The target is a winged helix-turn-helix domain-containing protein from Bacteroidales.

Target sequence: MDKSTIGENAGIVWRTLHDNTFSWEELLRHTGLNPLELACAVGWLAREDKITVSYRNGILHFGTYHETYY

Starting nanobody, numbered sequentially along the chain: QGQLVESGGGLVQPGGSLRLSCADAGSGFKILLMGWYRQAPGKERELVARIIRSGTKVYADFVKGRFTISRDNAKSTLYLQMNSLKPEDTAMYYCAKLVMVAVLDFREYWGQGTRVTVSA

Predicted structure:
Amino acid sequence: MDKSTIGENAGIVWRTLHDNTFSWEELLRHTGLNPLELACAVGWLAREDKITVSYRNGILHFGTYHETYY
Amino acid sequence: QGQLVESGGGLVQPGGSLRLSCADAGSGFKILLMGWYRQAPGKERELVARIIRSGTKVYADFVKGRFTISRDNAKSTLYLQMNSLKPEDTAMYYCAKLVMVAVLDFREYWGQGTRVTVSA
Repeated sequence: MDKSTIGENAGIVWRTLHDNTFSWEELLRHTGLNPLELACAVGWLAREDKITVSYRNGILHFGTYHETYY
Repeated sequence: QGQLVESGGGLVQPGGSLRLSCADAGSGFKILLMGWYRQAPGKERELVARIIRSGTKVYADFVKGRFTISRDNAKSTLYLQMNSLKPEDTAMYYCAKLVMVAVLDFREYWGQGTRVTVSA
């Protein structure tokens, strides 16, 4: 897995997060990435400040800065 | 430049089937994912199905096995086979694709939509 592949996977994750906020397990299912691929993609997005990371009831959740009016 | 053109919508009775097509004129950039979305009047646009460049397919919970997404790479066309249609499936259906034009520079393109009406 190289930097180009990590960047592509980051795009998949980033776009998936425009549809909803997801838990780790939901992201694995909705992106089709394995845990290593997802972790690298999420890490890159977090470093570039393209996603949000939060805990909800002790479960890690991911979102995006997608702006929604209404 | 990434033009997407949907077709195959129409009027159908409950229980019927439709096959939506999305012709992709191509942009020269690698497609990371493609998907079908729908929007009913007064509702927010929602994901119906997505296919990722790995071939992984993701369906919304409301699909419940009734729809199948597929892509014909030779024809550069995305499909949505919709079976067992219900009145609540009535909506404008949109095709979308995500491409990467540079590192972390993602572009999303949408079609104009095709209308699906399911009514007794």

All structures and binding outcomes here are computed predictions, not assay results.

The first mutant is F106->T, in the binder's CDR3 loop, where the phenylalanine lies against target G11 and W14. Should the binder carry it, predicted affinity falls sharply. No reliable bound arrangement emerges. Glycine leaves room on a helix surface, and threonine is probably too small to fill it.

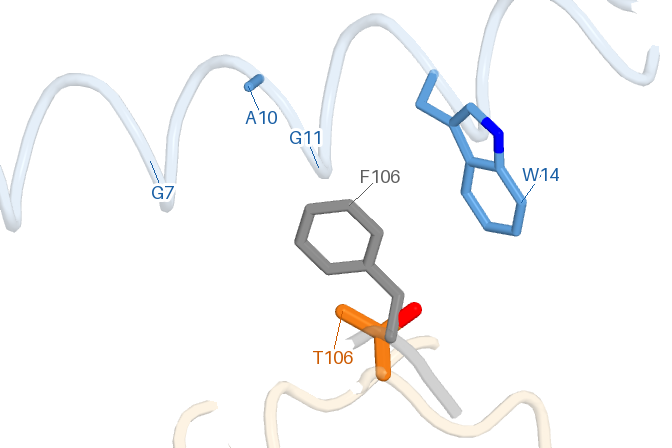
F106->T overlaid on the parent's pose near target G11 and W14, with the old side chain gray, the new one orange and target residues blue. Dashes in these pictures mark polar contacts in a single prediction; the text goes by what most predictions agree on, which may be fewer bonds.

V103->P replaces a CDR3 valine that rests on target W14's fellow tryptophan, W44. With proline, the binder is expected to bind about as tightly. The new residue makes no lasting contact, suggesting that the valine's contribution is modest. The parent keeps V103.

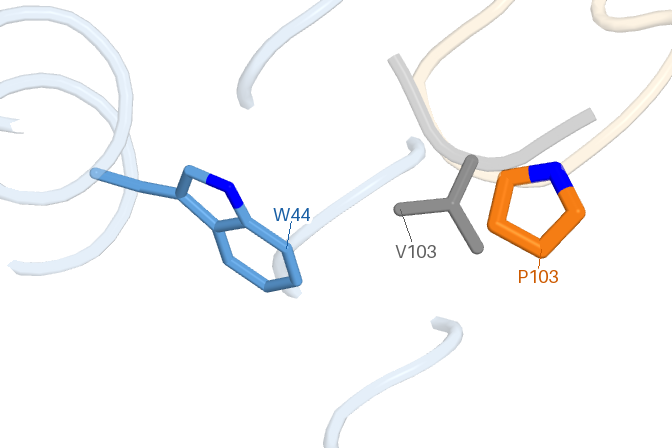
V103->P beside target W44.

E108->R reverses the charge of a CDR3 glutamate that forms a salt bridge with target R15. For this mutant, the modelled interface binds far worse, with no dependable placement on the target. An attraction to R15 has probably become a repulsion.

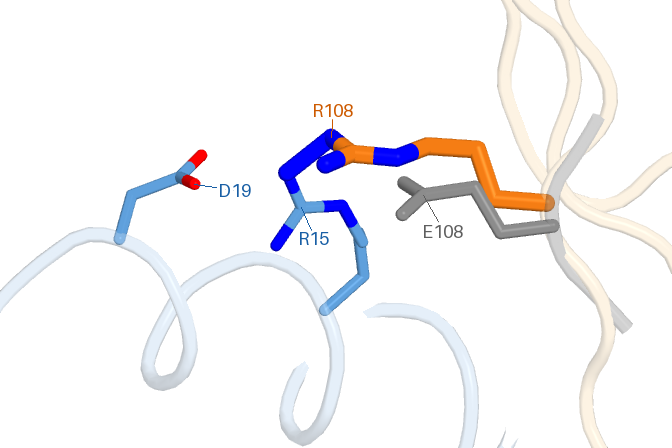
E108->R near target R15 and D19.

L32->H/F106->D changes the CDR1 leucine touching target E8 and G11, along with the ring over target G11 and W14. The predicted binding outlook is strongly negative, and no convincing complex forms. Burying polar groups in place of hydrophobic ones is usually costly, though the two substitutions cannot be judged separately.

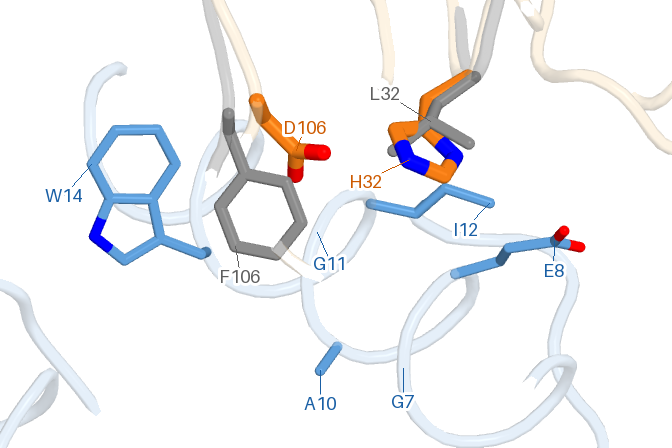
L32->H/F106->D overlaid on the parent's pose near target E8, G11 and W14.

I52->R puts a long, charged side chain in CDR2, where isoleucine sits against target I12 and T31. The prediction is an affinity loss. Arginine still reaches I12 but not T31. Elsewhere, binder F106 picks up target A10, while binder L32 and M100 lose target G11 and E8, respectively. Making room for arginine may shift the whole interface.

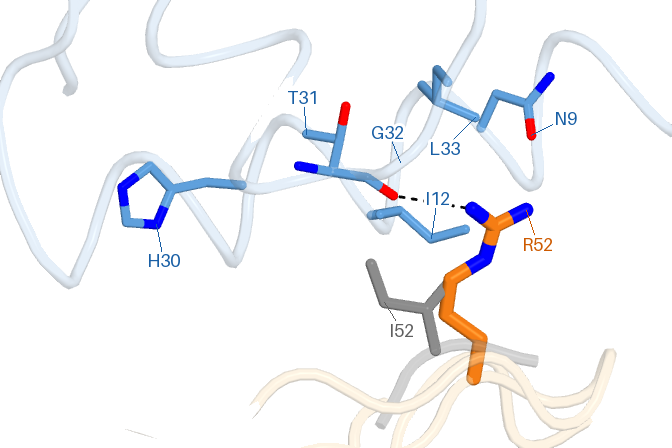
I52->R near target I12 and T31.

R53->N/V58->I alters two CDR2 residues: the arginine pairs with target E8 and leans on I12, while the valine touches target H30. Should the binder carry both, its affinity is predicted to rise. N53 only grazes E8 and I12, and I58 keeps the H30 contact. The salt bridge appears dispensable, and isoleucine may fit more snugly, but neither substitution can claim the gain alone. This mutant becomes the parent.

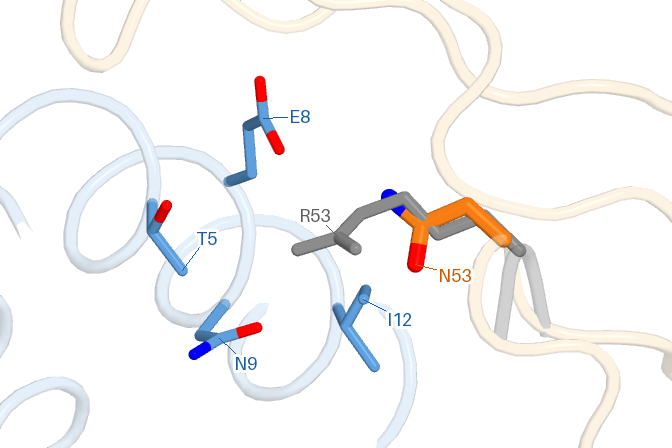
R53->N near target E8 and I12.

I58->T swaps the new isoleucine on target H30 for a smaller, polar residue. With it, the binder is expected to bind less tightly. Threonine still touches H30, so the likely difference is how much nonpolar surface it offers the ring.

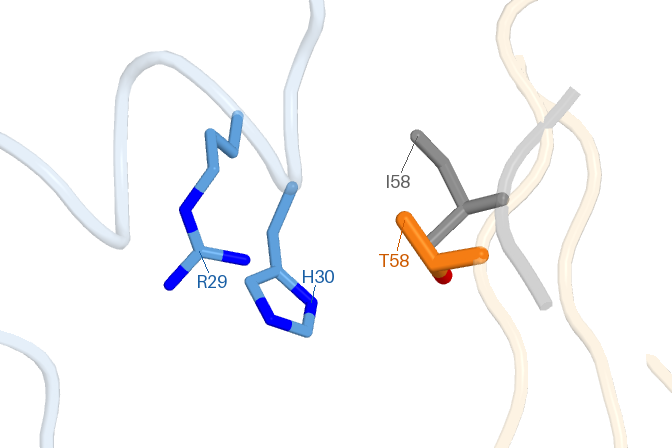
I58->T beside target R29 and H30.

F106->N puts a small amide where the ring covers target G11 and W14. The computed interface binds far worse. Asparagine just brushes G11 and loses W14, again suggesting that this spot needs a broad, flat side chain.

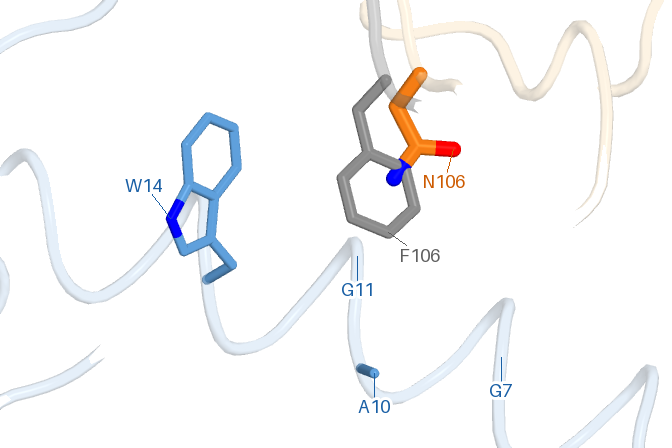
F106->N near target G11 and W14.

F106->Y adds a hydroxyl to that same ring on target G11 and W14. The predicted outlook is positive. Tyrosine preserves both contacts and hydrogen-bonds to the target backbone at G7 and G11. These glycines have no side chains to shield the backbone, which probably lets the hydroxyl reach it. Y106 is carried forward.

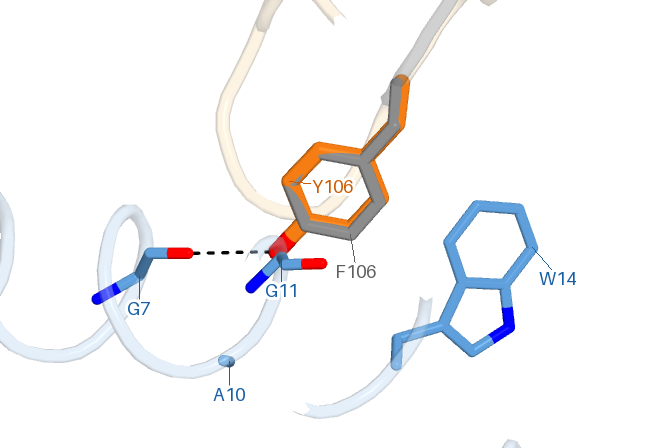
F106->Y near target G7, G11 and W14.

R50->K changes a CDR2 arginine that forms a salt bridge with target D19 but also lies near the positive target R15. Predicted affinity is about level. Lysine gives up both interactions and hydrogen-bonds to target T16 and the H30 backbone, while binder framework residue Y37 gains a hydrogen bond to D19. The trades seem to cancel, and R50 stays.

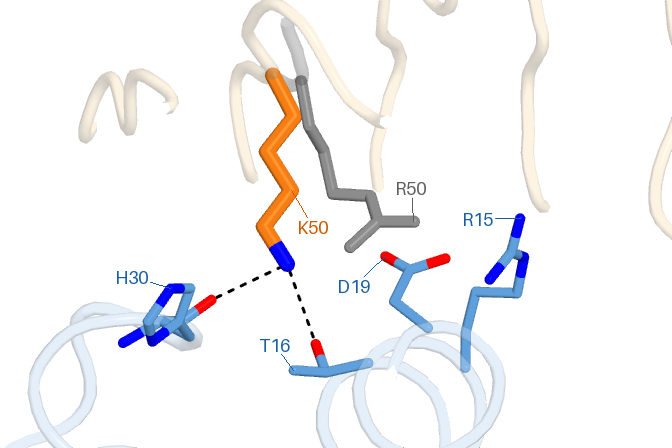
R50->K among target R15, T16, D19 and H30.

R50->Q removes the charge from the same position beside target D19 and R15. Should the binder carry it, modelled affinity drops steeply. Glutamine manages only a faint contact with target H30. Since arginine and lysine both serve, the position appears to need a positive charge or the reach to make firm polar contacts.

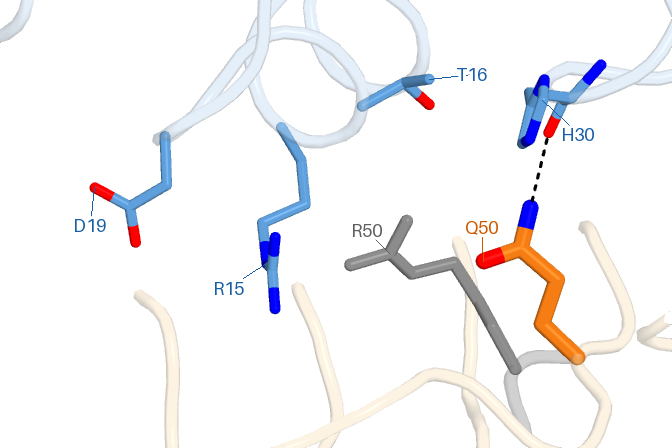
R50->Q among target R15, T16, D19 and H30.

T56->Y enlarges a CDR2 residue that, in the parent, hardly reaches target G32. With tyrosine, the binder is expected to bind more tightly. Y56 lies across target R29, T31 and G32 and hydrogen-bonds to the R29 backbone. It likely helps by covering a helix end that threonine left mostly unused, and it joins the parent.

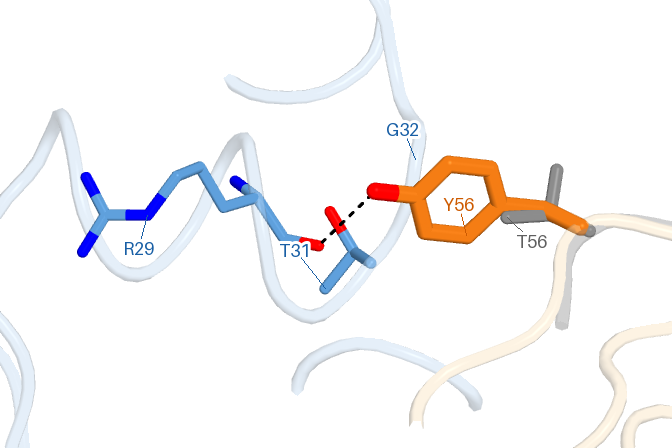
T56->Y beside target R29, T31 and G32.

M100->R puts a positive charge in CDR3, where methionine rests against target E8. For this mutant, the interface is predicted to bind worse. Arginine forms no salt bridge with E8, instead touching target G7 and hydrogen-bonding to the S4 backbone. Those contacts apparently do not repay the loss of methionine's packing.

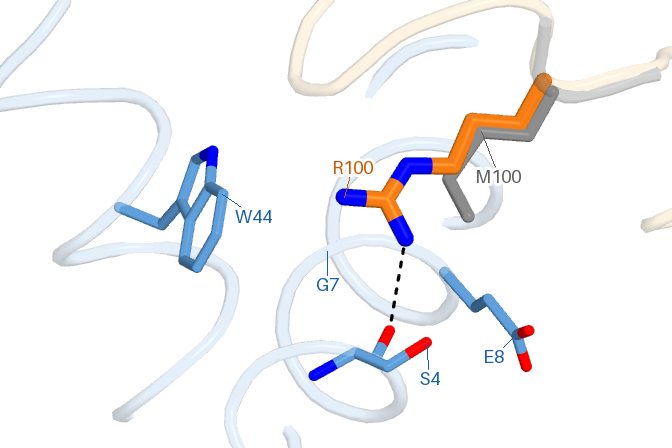
M100->R near target S4, G7 and E8.

L32->I reshapes the CDR1 side chain on target E8 and G11. The computed outlook is neutral. Isoleucine keeps E8 and trades G11 for target I12, while binder M100 gains target G7. One aliphatic residue seems to stand in for the other, and the parent retains leucine.

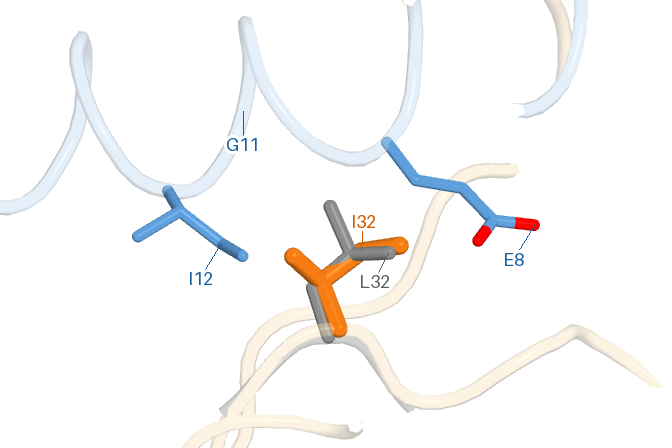
L32->I near target E8, G11 and I12.

V103->P is tried again on the current parent, whose valine still touches target W44. The prediction is roughly unchanged affinity. Proline again finds no stable partner, which supports a minor role for this contact. Valine stays.

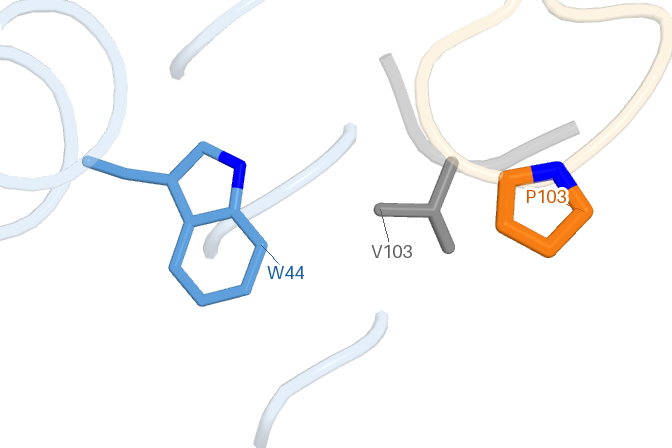
V103->P next to target W44.

L32->H/V103->Y puts rings in place of the leucine on target E8 and G11 and the valine on target W44. Should the binder carry both, predicted affinity falls a long way, and no trustworthy binding geometry remains. Both mutants containing H32 fare badly, which casts suspicion on it, but it is never tested alone and the bulky tyrosine could also interfere.

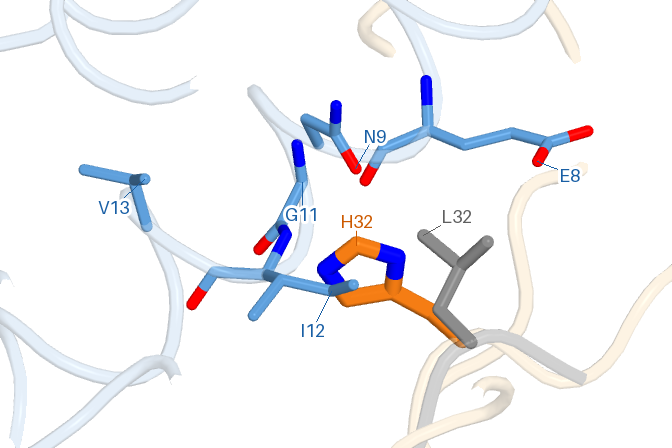
L32->H overlaid on the parent's pose near target E8, G11 and I12.

I52->V trims a CDR2 side chain that now touches only target I12. With valine, the binder is expected to bind about as tightly. The I12 contact survives, so a compact hydrophobic residue seems sufficient. The parent keeps isoleucine.

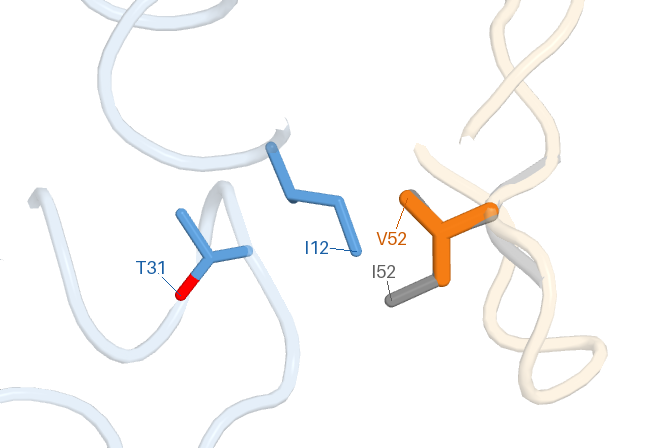
I52->V near target I12 and T31.

Y56->N replaces the ring that spans target R29, T31 and G32 and bonds to the R29 backbone. The modelled interface binds worse. Asparagine finds a hydrogen bond to the G32 backbone but loses the packing, suggesting that a backbone bond alone cannot replace the ring's coverage.

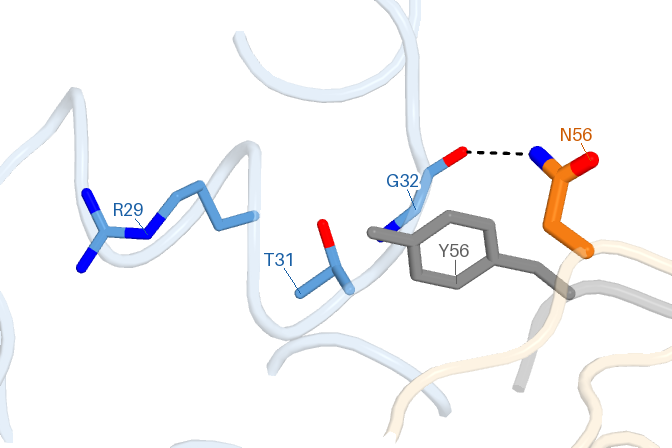
Y56->N beside target R29, T31 and G32.

The best design overall carries R53->N/T56->Y/V58->I/F106->Y. It is predicted to bind far better than the starting nanobody, although confidence in its modelled interface is only moderate.

Final sequence: QGQLVESGGGLVQPGGSLRLSCADAGSGFKILLMGWYRQAPGKERELVARIINSGYKIYADFVKGRFTISRDNAKSTLYLQMNSLKPEDTAMYYCAKLVMVAVLDYREYWGQGTRVTVSA

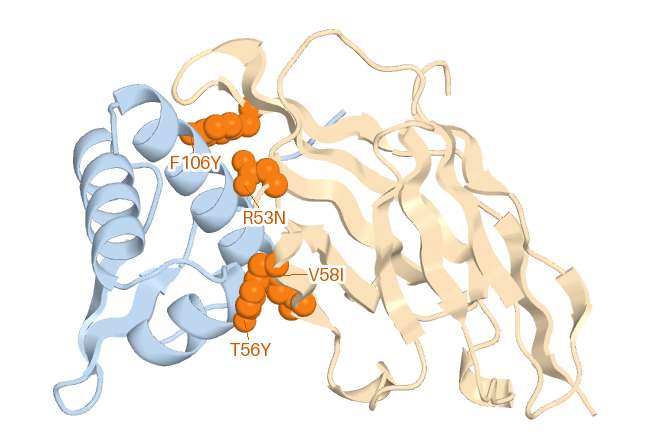
The final complex, with the target pale blue, the binder pale orange and the side chains that differ from the start as orange spheres.

Against this target, the predictions favor aromatic rings that both cover the surface near glycines and hydrogen-bond to the backbone. Tyrosine does this at binder position 106, by target G7, G11 and W14, and at binder position 56, by target R29, T31 and G32. They also favor hydrophobic side chains on the binder: leucine or isoleucine at 32, isoleucine or valine at 52, isoleucine at 58 and methionine at 100. For charge, the preference is glutamate at 108, facing target R15, and arginine or lysine at 50. The binder's V103 contact and R53 salt bridge look expendable.

The changes to avoid, by these predictions, are small polar residues at binder positions 56, 58 and 106, glutamine at 50, arginine at 52, 100 or 108, and possibly histidine at 32.